Scientist: The target is a DUF2378 family protein from Bacteroidota, with this sequence: MQVKGTSIITTRDFVKETFPSKYNDWVKSLPAESKKLYEGHVRVSDWYEIKPAYYEPMDKIVEQFFSFNPQKAGEEMGKFSAKVALTGIYKVFLFVATPQYLMKRASRMVETFYVPSEVEVVETASKMAVMKIKKFDGITKTLEYRFAGWCVKALELCNCKNISYKITSHISSGQPATNIEFRWE

The starting minibinder is: QPRREKLNPDNFSEEQWKTLDRFFDYLYENDIDEDDPIRADFTPDEAEFLKRLFASYGFELRFIPA

Backbone model:
């Protein structure tokens, strides 16, 4: 499983901006391969092995900054990533998208940044959408919540109100797919 | 233009939505920002649609041969 360098950079920047006094200690605590990567130069367009580049650094974030709470850690990282990603030229997307279209583009973005993966929006209504992660071998609970957090923030930026979500199925718990149901007013 | 209206997404054709989808896929795959040229094969009509849409939100797209 490969992850695009953009996701690594936003993970690093999340720690730098949210826990600036702890950033150096977090990097030092990383496993050797992860530490070397985070101390070096990450290129946004390059591909990296997901375990040392992403899962292991995120596990240290969950442990050190979120009291072993993968839901809260994932949500906060996802919201940060969406806020950073939906700037500049990408803001046009927010202005033209319905919430349902936004969710379809989010599914496509996961497939673009995480290879191999299969993600689709399997259900929509005026105030609801369901994202299904069909293929994503080894996805962690933290990453499932990171995708949920990203979508919640993106829906907020599209002016959706009272946004909620529920993960009704988890690949991370051995189920065949991850289903994330989003609802808003 | 002496008077410019924003393009209304409710009025986009199926082909215009497909063009926009392909454009966002290109942007994601190549990590394009507002200062980067667009190095992709879009027809003149597709490029004009994208230029008009993005210009109405303050972004000037620059298309160059792939």
């Amino acid at each position: 499983m490969q992850v695009k360098g953009t996701s690594i950079i936003t993970t690093r920047d999340f720690v730098k901006e949210t826990f600036p006094s702890k950033y150096n200690d977090w990097v030092k605590s990383l496993p050797a391969e992860s530490k070397k990567l985070y101390e070096g130069h990450v290129r946004v367009s390059d591909w990296y092995e997901i375990k040392p580049a992403y899962y292991e650094p995120m596990d240290k974030i969950v442990e050190q900054f979120f009291s072993f709470n993968p839901q809260k850690a994932g949500e906060e990282m996802g919201k940060f990533s969406a806020k950073v990603a939906l700037t500049g030229i990408y803001k046009v997307f927010l202005f033209v998208a319905t919430p349902q279209y936004l969710m379809k583009r989010a599914s496509r973005m996961v497939e673009t940044f995480y290879v191999p993966s299969e993600v689709e929006v399997v259900e929509t209504a005026s105030k609801m959408a369901v994202m299904k992660i069909k293929k994503f071998d080894g996805i962690t609970k933290t990453l499932e919540y990171r995708f949920a957090g990203w979508c919640v923030k993106a829906l907020e930026l599209c002016n959706c109100k009272n946004i909620s979500y529920k993960i009704t199925s988890h690949i991370s718990s051995g189920q065949p797919a991850t289903n994330i149901e989003f609802r808003w007013e | 233009q002496p008077r410019r209206e924003k393009l209304n997404p409710d009025n986009f054709s199926e082909e215009q939505w497909k063009t926009l989808d392909r454009f966002f896929d290109y942007l994601y795959e190549n990590d394009i920002d507002e200062d980067d040229p667009i190095r992709a094969d879009f027809t003149p009509d597709e490029a004009e649609f994208l230029k008009r849409l993005f210009a109405s939100y303050g972004f000037e797209l620059r298309f160059i041969p792939a």

Colleague: All structures and binding effects here are computed, not measured, and may be mistaken.

Scientist: What does Phe59Arg do, in the binder's loop after helix 2?

Colleague: It is predicted to diminish binding. Phe59 rests against target Gly88, Ile89 and Val92. Arginine hydrogen-bonds to the Gly88 backbone but loses Ile89 and Val92, which suggests that the bond cannot make up for the nonpolar packing.

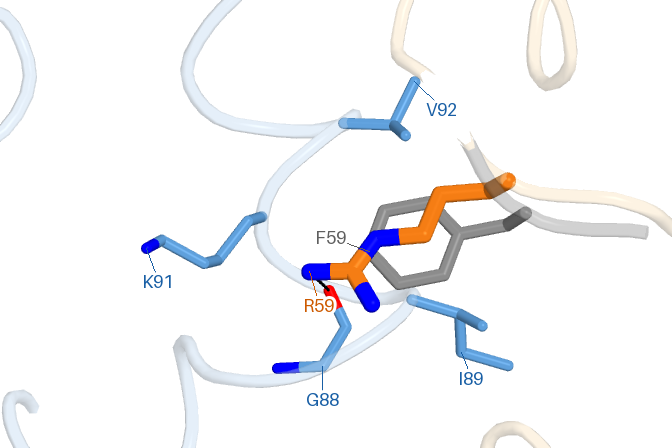
Phe59Arg near target Gly88, Ile89 and Val92, with the old side chain gray, the new one orange and target residues blue. Throughout, dashed lines are the polar contacts of just the one model drawn; the text counts only contacts that most of the models share.

Scientist: And Leu27Met, in helix 1?

Colleague: That is predicted to boost binding, so it becomes the incumbent. Methionine keeps leucine's packing and backbone hydrogen bond with target Tyr90 and also reaches Ile89, probably because it is longer and more flexible.

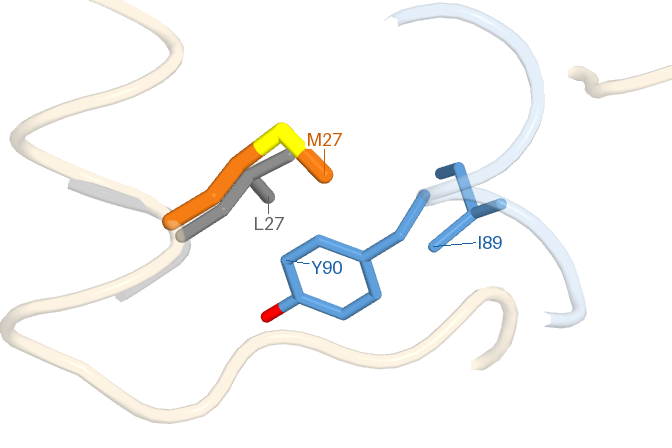
Leu27Met beside target Ile89 and Tyr90.

Scientist: What about Asp25Glu in helix 1, Tyr57Met in helix 2, and the loop replacements Asp33Lys and Phe59Ile?

Colleague: Together they are predicted to diminish binding sharply, and no reliable bound structure emerges. In the incumbent, Asp25 forms salt bridges with target Arg105 and Arg108, Tyr57 and Phe59 cover the patch around target Val92, and Asp33 only grazes it. Losing both rings may hurt, but no replacement can be singled out.

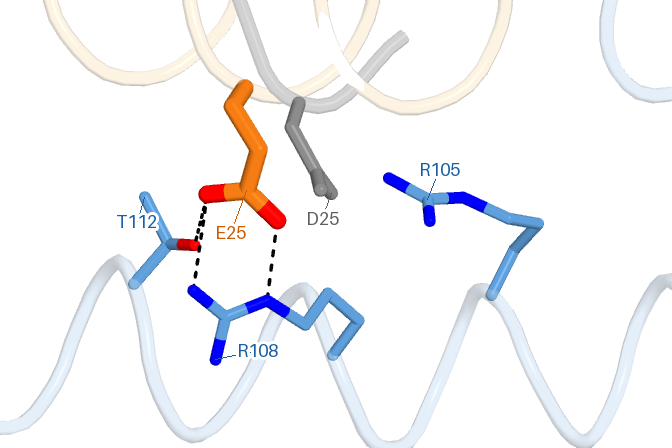
Asp25Glu with target Arg105, Arg108 and Thr112.

Scientist: Suppose we combine Glu29Gln and Asn30Leu in helix 1 with Phe54Val in helix 2 and Phe59Tyr.

Colleague: This mutant is predicted to diminish binding greatly. Positions 29 and 30 keep their contacts with target Lys4, and Tyr59 adds a hydrogen bond to the target's Gly88 backbone. Val54 still meets target Ile89 and Val92, though with less bulk. Elsewhere, Met27 loses Ile89 and binder Asp31 loses its salt bridge to Lys4, so the cost may be partly indirect.

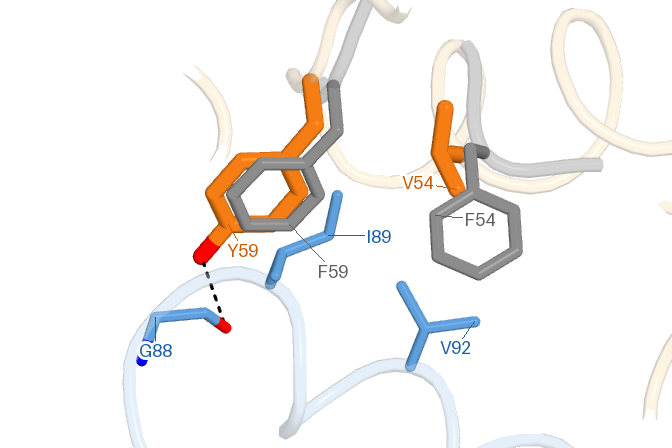
Phe59Tyr and Phe54Val near target Gly88, Ile89 and Val92.

Scientist: How about Ile32Lys alone, in the loop after helix 1?

Colleague: The prediction is diminished binding. The backbone hydrogen bond to target Tyr90 survives, but binder Leu53 loses target Val92 and Val96, and binder Phe24 shifts from Val96 to Tyr90. Perhaps isoleucine supports the binder's own packing in a way that charged lysine cannot.

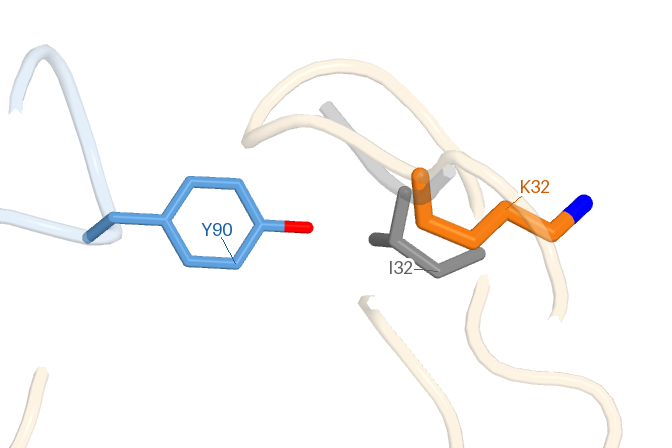
Ile32Lys beside target Tyr90.

Scientist: What comes of Asp21Gly, Tyr28Val and Glu29Ala, all in helix 1?

Colleague: They are predicted to boost binding and are carried forward together. Gly21 gives up a salt bridge to target Arg105 and bonds to target Tyr101 through its backbone. Val28 keeps target Met109 and Phe113 but loses Tyr90 and Lys4, while Ala29 retains its backbone bond to Lys4. Binder Leu20 now reaches target Phe93, and Phe24 reaches Met109. Smaller side chains may let the helix settle better, despite some lost packing on target Val96.

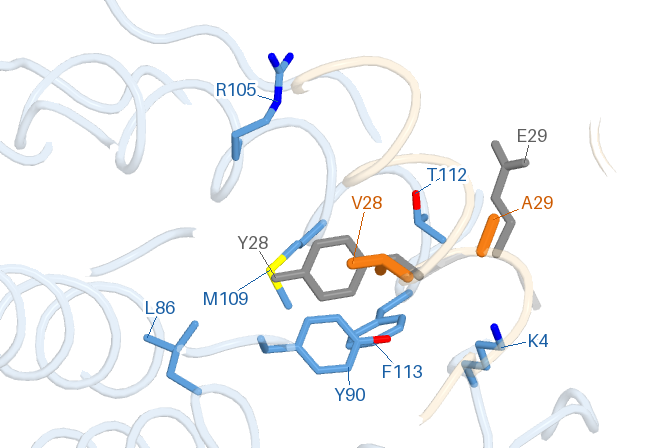
Tyr28Val and Glu29Ala near target Lys4, Tyr90, Met109 and Phe113.

Scientist: Then Val28Asn, with Pro9Val and Asp33Ser in the loops?

Colleague: Predicted binding is much diminished. Val9 touches target Val96 as proline does, and position 33 stays marginal. Asn28 gains a hydrogen bond to target Tyr90, while binder Ile32 loses its own. A polar amide may sit poorly against target Met109 and Phe113, though it is not tested alone.

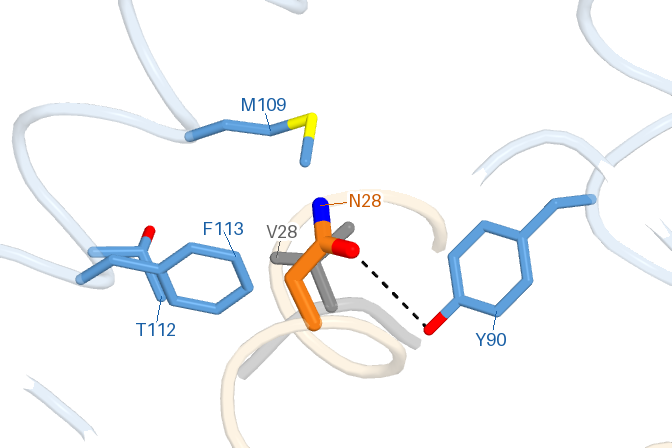
Val28Asn among target Tyr90, Met109 and Phe113.

Scientist: And Asp25Glu, Val28Ala and Phe59Arg, plus Glu34Arg in the loop after helix 1?

Colleague: These are predicted to diminish binding severely, leaving no trustworthy placement of the binder. They alter the residues facing the target's arginines, its Met109 and Phe113, and its Ile89. Phe59Arg is unfavorable alone in the starting design, so it plausibly contributes.

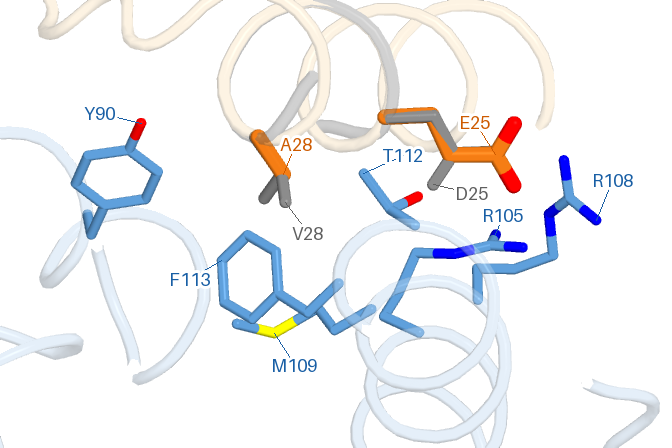
Val28Ala and Asp25Glu, laid onto the incumbent's pose, near target Arg105, Arg108, Met109 and Phe113.

Scientist: What if the loops take Phe12Leu, Asp31Leu and Leu61Ile, and helix 2 takes Leu53Ala?

Colleague: Binding is predicted to diminish a great deal. Leu31 spreads over target Thr6, Val44, Ser45 and Phe113 but cannot form aspartate's salt bridge with Lys4. Ala53 no longer reaches target Val92, and positions 12 and 61 remain peripheral. Either loss could outweigh the added packing.

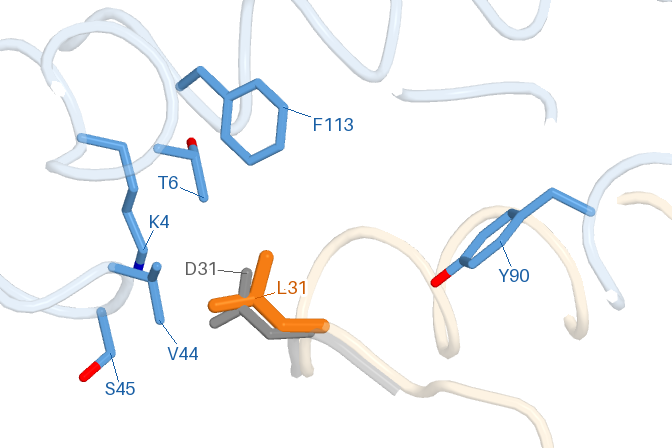
Asp31Leu near target Lys4, Thr6, Val44, Ser45 and Phe113.

Scientist: How do Phe23Leu in helix 1, Asp33Glu, Lys51Arg in helix 2 and Phe59Tyr fare?

Colleague: The set is predicted to boost binding and makes the new incumbent. Leu23 sits against target Phe93, which phenylalanine only brushes. Tyr59 bonds to the target's Gly88 backbone and, unlike arginine, keeps Ile89 and Val92 covered. Glu33 and Arg51 contribute little direct contact. Leu23 and Tyr59 look the likeliest helpers, but Tyr59 also appears in the much poorer mutant with Phe54Val, so it guarantees nothing.

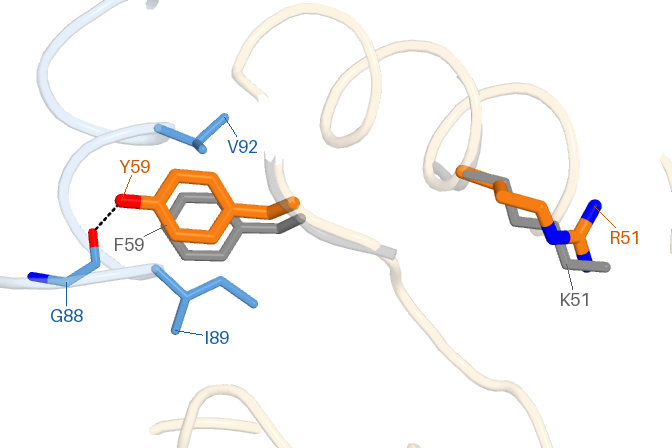
Phe59Tyr and Lys51Arg, with target Gly88, Ile89 and Val92.

Scientist: What about Lys6Asp in the opening loop, Glu14Pro in helix 1 and Ala47Lys in helix 2?

Colleague: Predicted binding is essentially unchanged, and the incumbent stays. None of these positions has lasting contact with the target before or after, which may be why even a charge reversal is tolerated.

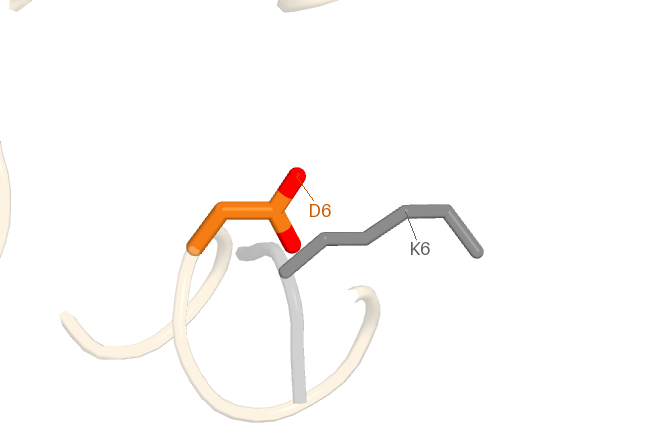
Lys6Asp, with no target residue close enough to draw.

Scientist: And Lys6Asp with Ser13Thr and Ala40His, all in loops?

Colleague: They are predicted to leave binding about the same and are not kept. Old and new side chains alike stay clear of the interface.

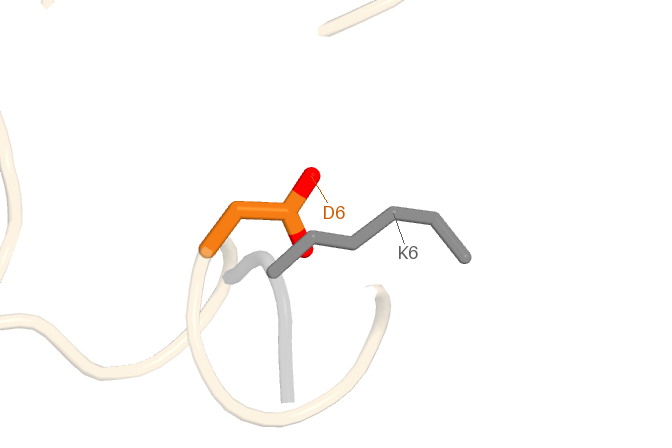
Lys6Asp, with no target residue within drawing range.

Scientist: What happens with Ala29Leu, Glu34Gln, Tyr59Arg and Leu61Pro?

Colleague: Binding is predicted to diminish steeply, with no dependable pose. In the incumbent, positions 29, 34 and 61 only skim the target, whereas Tyr59 supplies packing and a hydrogen bond. Removing its ring is one suspect, and proline could also distort that loop.

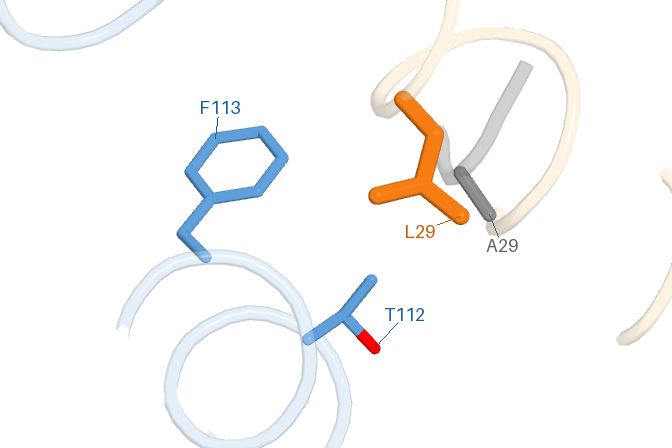
Ala29Leu near target Thr112 and Phe113.

Scientist: What does Ala29Asn do by itself?

Colleague: It is predicted to diminish binding. Alanine now hardly touches target Lys4 and Thr112, while asparagine makes a backbone hydrogen bond to Lys4 and lies against Thr112. Those contacts do not explain the result, although asparagine generally favors a helix less than alanine does.

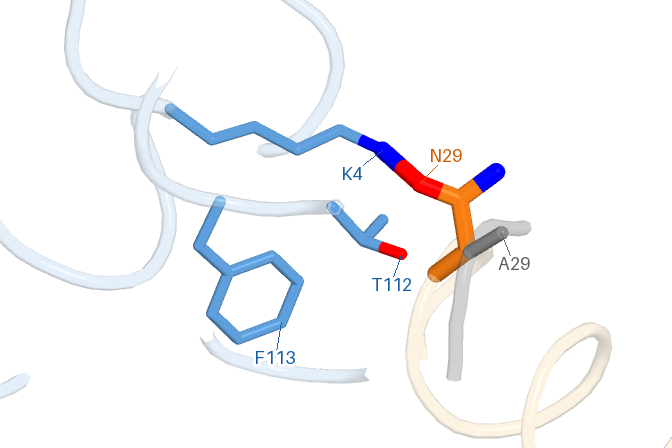
Ala29Asn near target Lys4, Thr112 and Phe113.

Scientist: And Asp25Met by itself?

Colleague: Diminished binding is the prediction. Methionine lies along target Arg108, Met109 and Thr112 but forfeits the salt bridge to Arg105. Binder Asp31 also loses its links to target Lys4 and Thr6. A negative charge seems worth more here than added nonpolar surface.

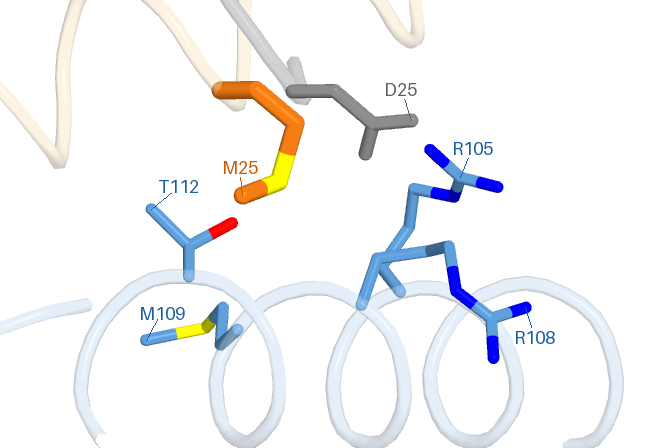
Asp25Met among target Arg105, Arg108, Met109 and Thr112.

Scientist: How about Leu20Phe and Val28Ala in helix 1, with Glu33Leu and Phe54Asn?

Colleague: They are predicted to diminish binding substantially. Phe20 extends beyond target Phe93 to Val92, Val96 and Tyr101, and position 33 stays marginal. However, Ala28 loses target Phe113, and Asn54 loses target Ile89 and Phe93. Thinner cover over those nonpolar residues may outweigh whatever Phe20 offers.

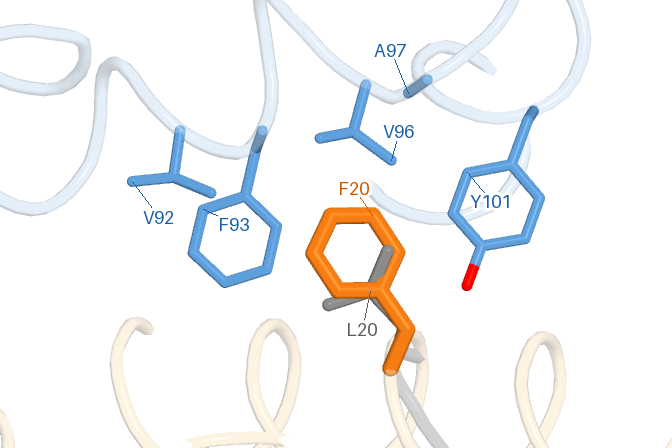
Leu20Phe near target Val92, Phe93, Val96 and Tyr101.

Scientist: And Leu20Lys, Leu23Lys and Asp31Asn?

Colleague: This combination is predicted to diminish binding drastically, and no convincing complex forms. Both leucines rest on target Phe93, where burying charges would probably be costly. Asparagine also lacks the charge with which Asp31 pairs with target Lys4.

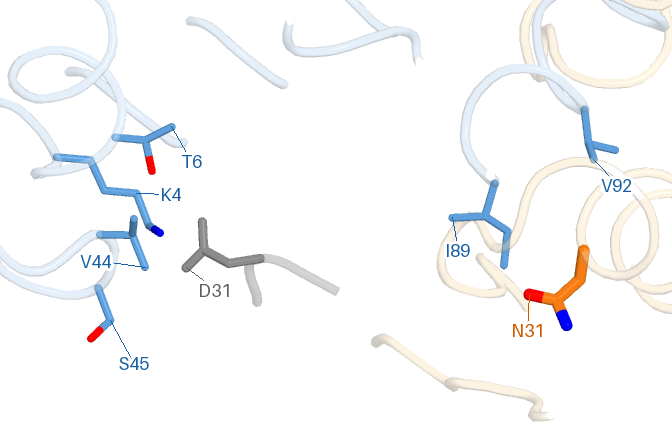
Asp31Asn, laid onto the incumbent's pose, near target Lys4, Thr6 and Val44.

Scientist: Which design comes out best overall?

Colleague: The one carrying Asp21Gly, Phe23Leu, Leu27Met, Tyr28Val, Glu29Ala, Asp33Glu, Lys51Arg and Phe59Tyr. It is predicted to bind far better than the start, with a confidently modelled interface: QPRREKLNPDNFSEEQWKTLGRLFDYMVANDIEEDDPIRADFTPDEAEFLRRLFASYGYELRFIPA

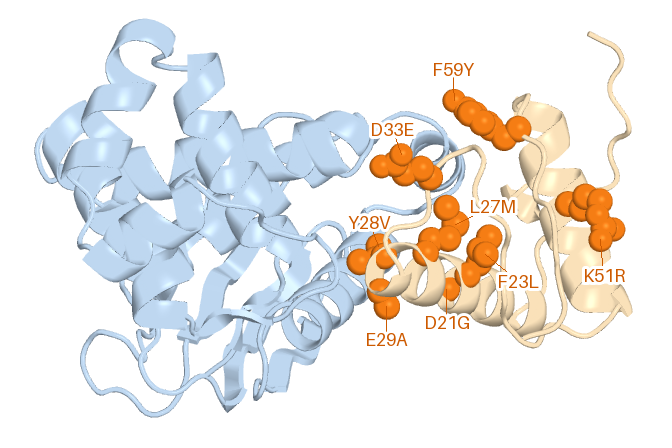
The final complex, with the target pale blue, the binder pale orange and side chains that differ from the start as orange spheres.

Scientist: So what does this target want from a binder?

Colleague: The predictions favor nonpolar cover over target Ile89, Tyr90, Val92, Phe93 and Val96. The binder provides it through Trp17, Leu20, Leu23, Phe24 and Met27 in helix 1, and Leu53, Phe54 and Tyr57 in helix 2. Position 59 suits an aromatic ring, with tyrosine also bonding to the target's Gly88 backbone. Compact, nonpolar Val28 meets target Met109 and Phe113, and small residues at 21 and 29 appear to fit, though they arrive together with it.

The predictions also favor two charge pairs, binder Asp25 with target Arg105 and binder Asp31 with target Lys4. They argue against trading these for extra packing, putting arginine at 59, lysine at 32 or asparagine at 29. Less certainly, since the evidence comes from combined replacements, they disfavor shrinking Leu53 or Phe54 and placing charges against target Phe93.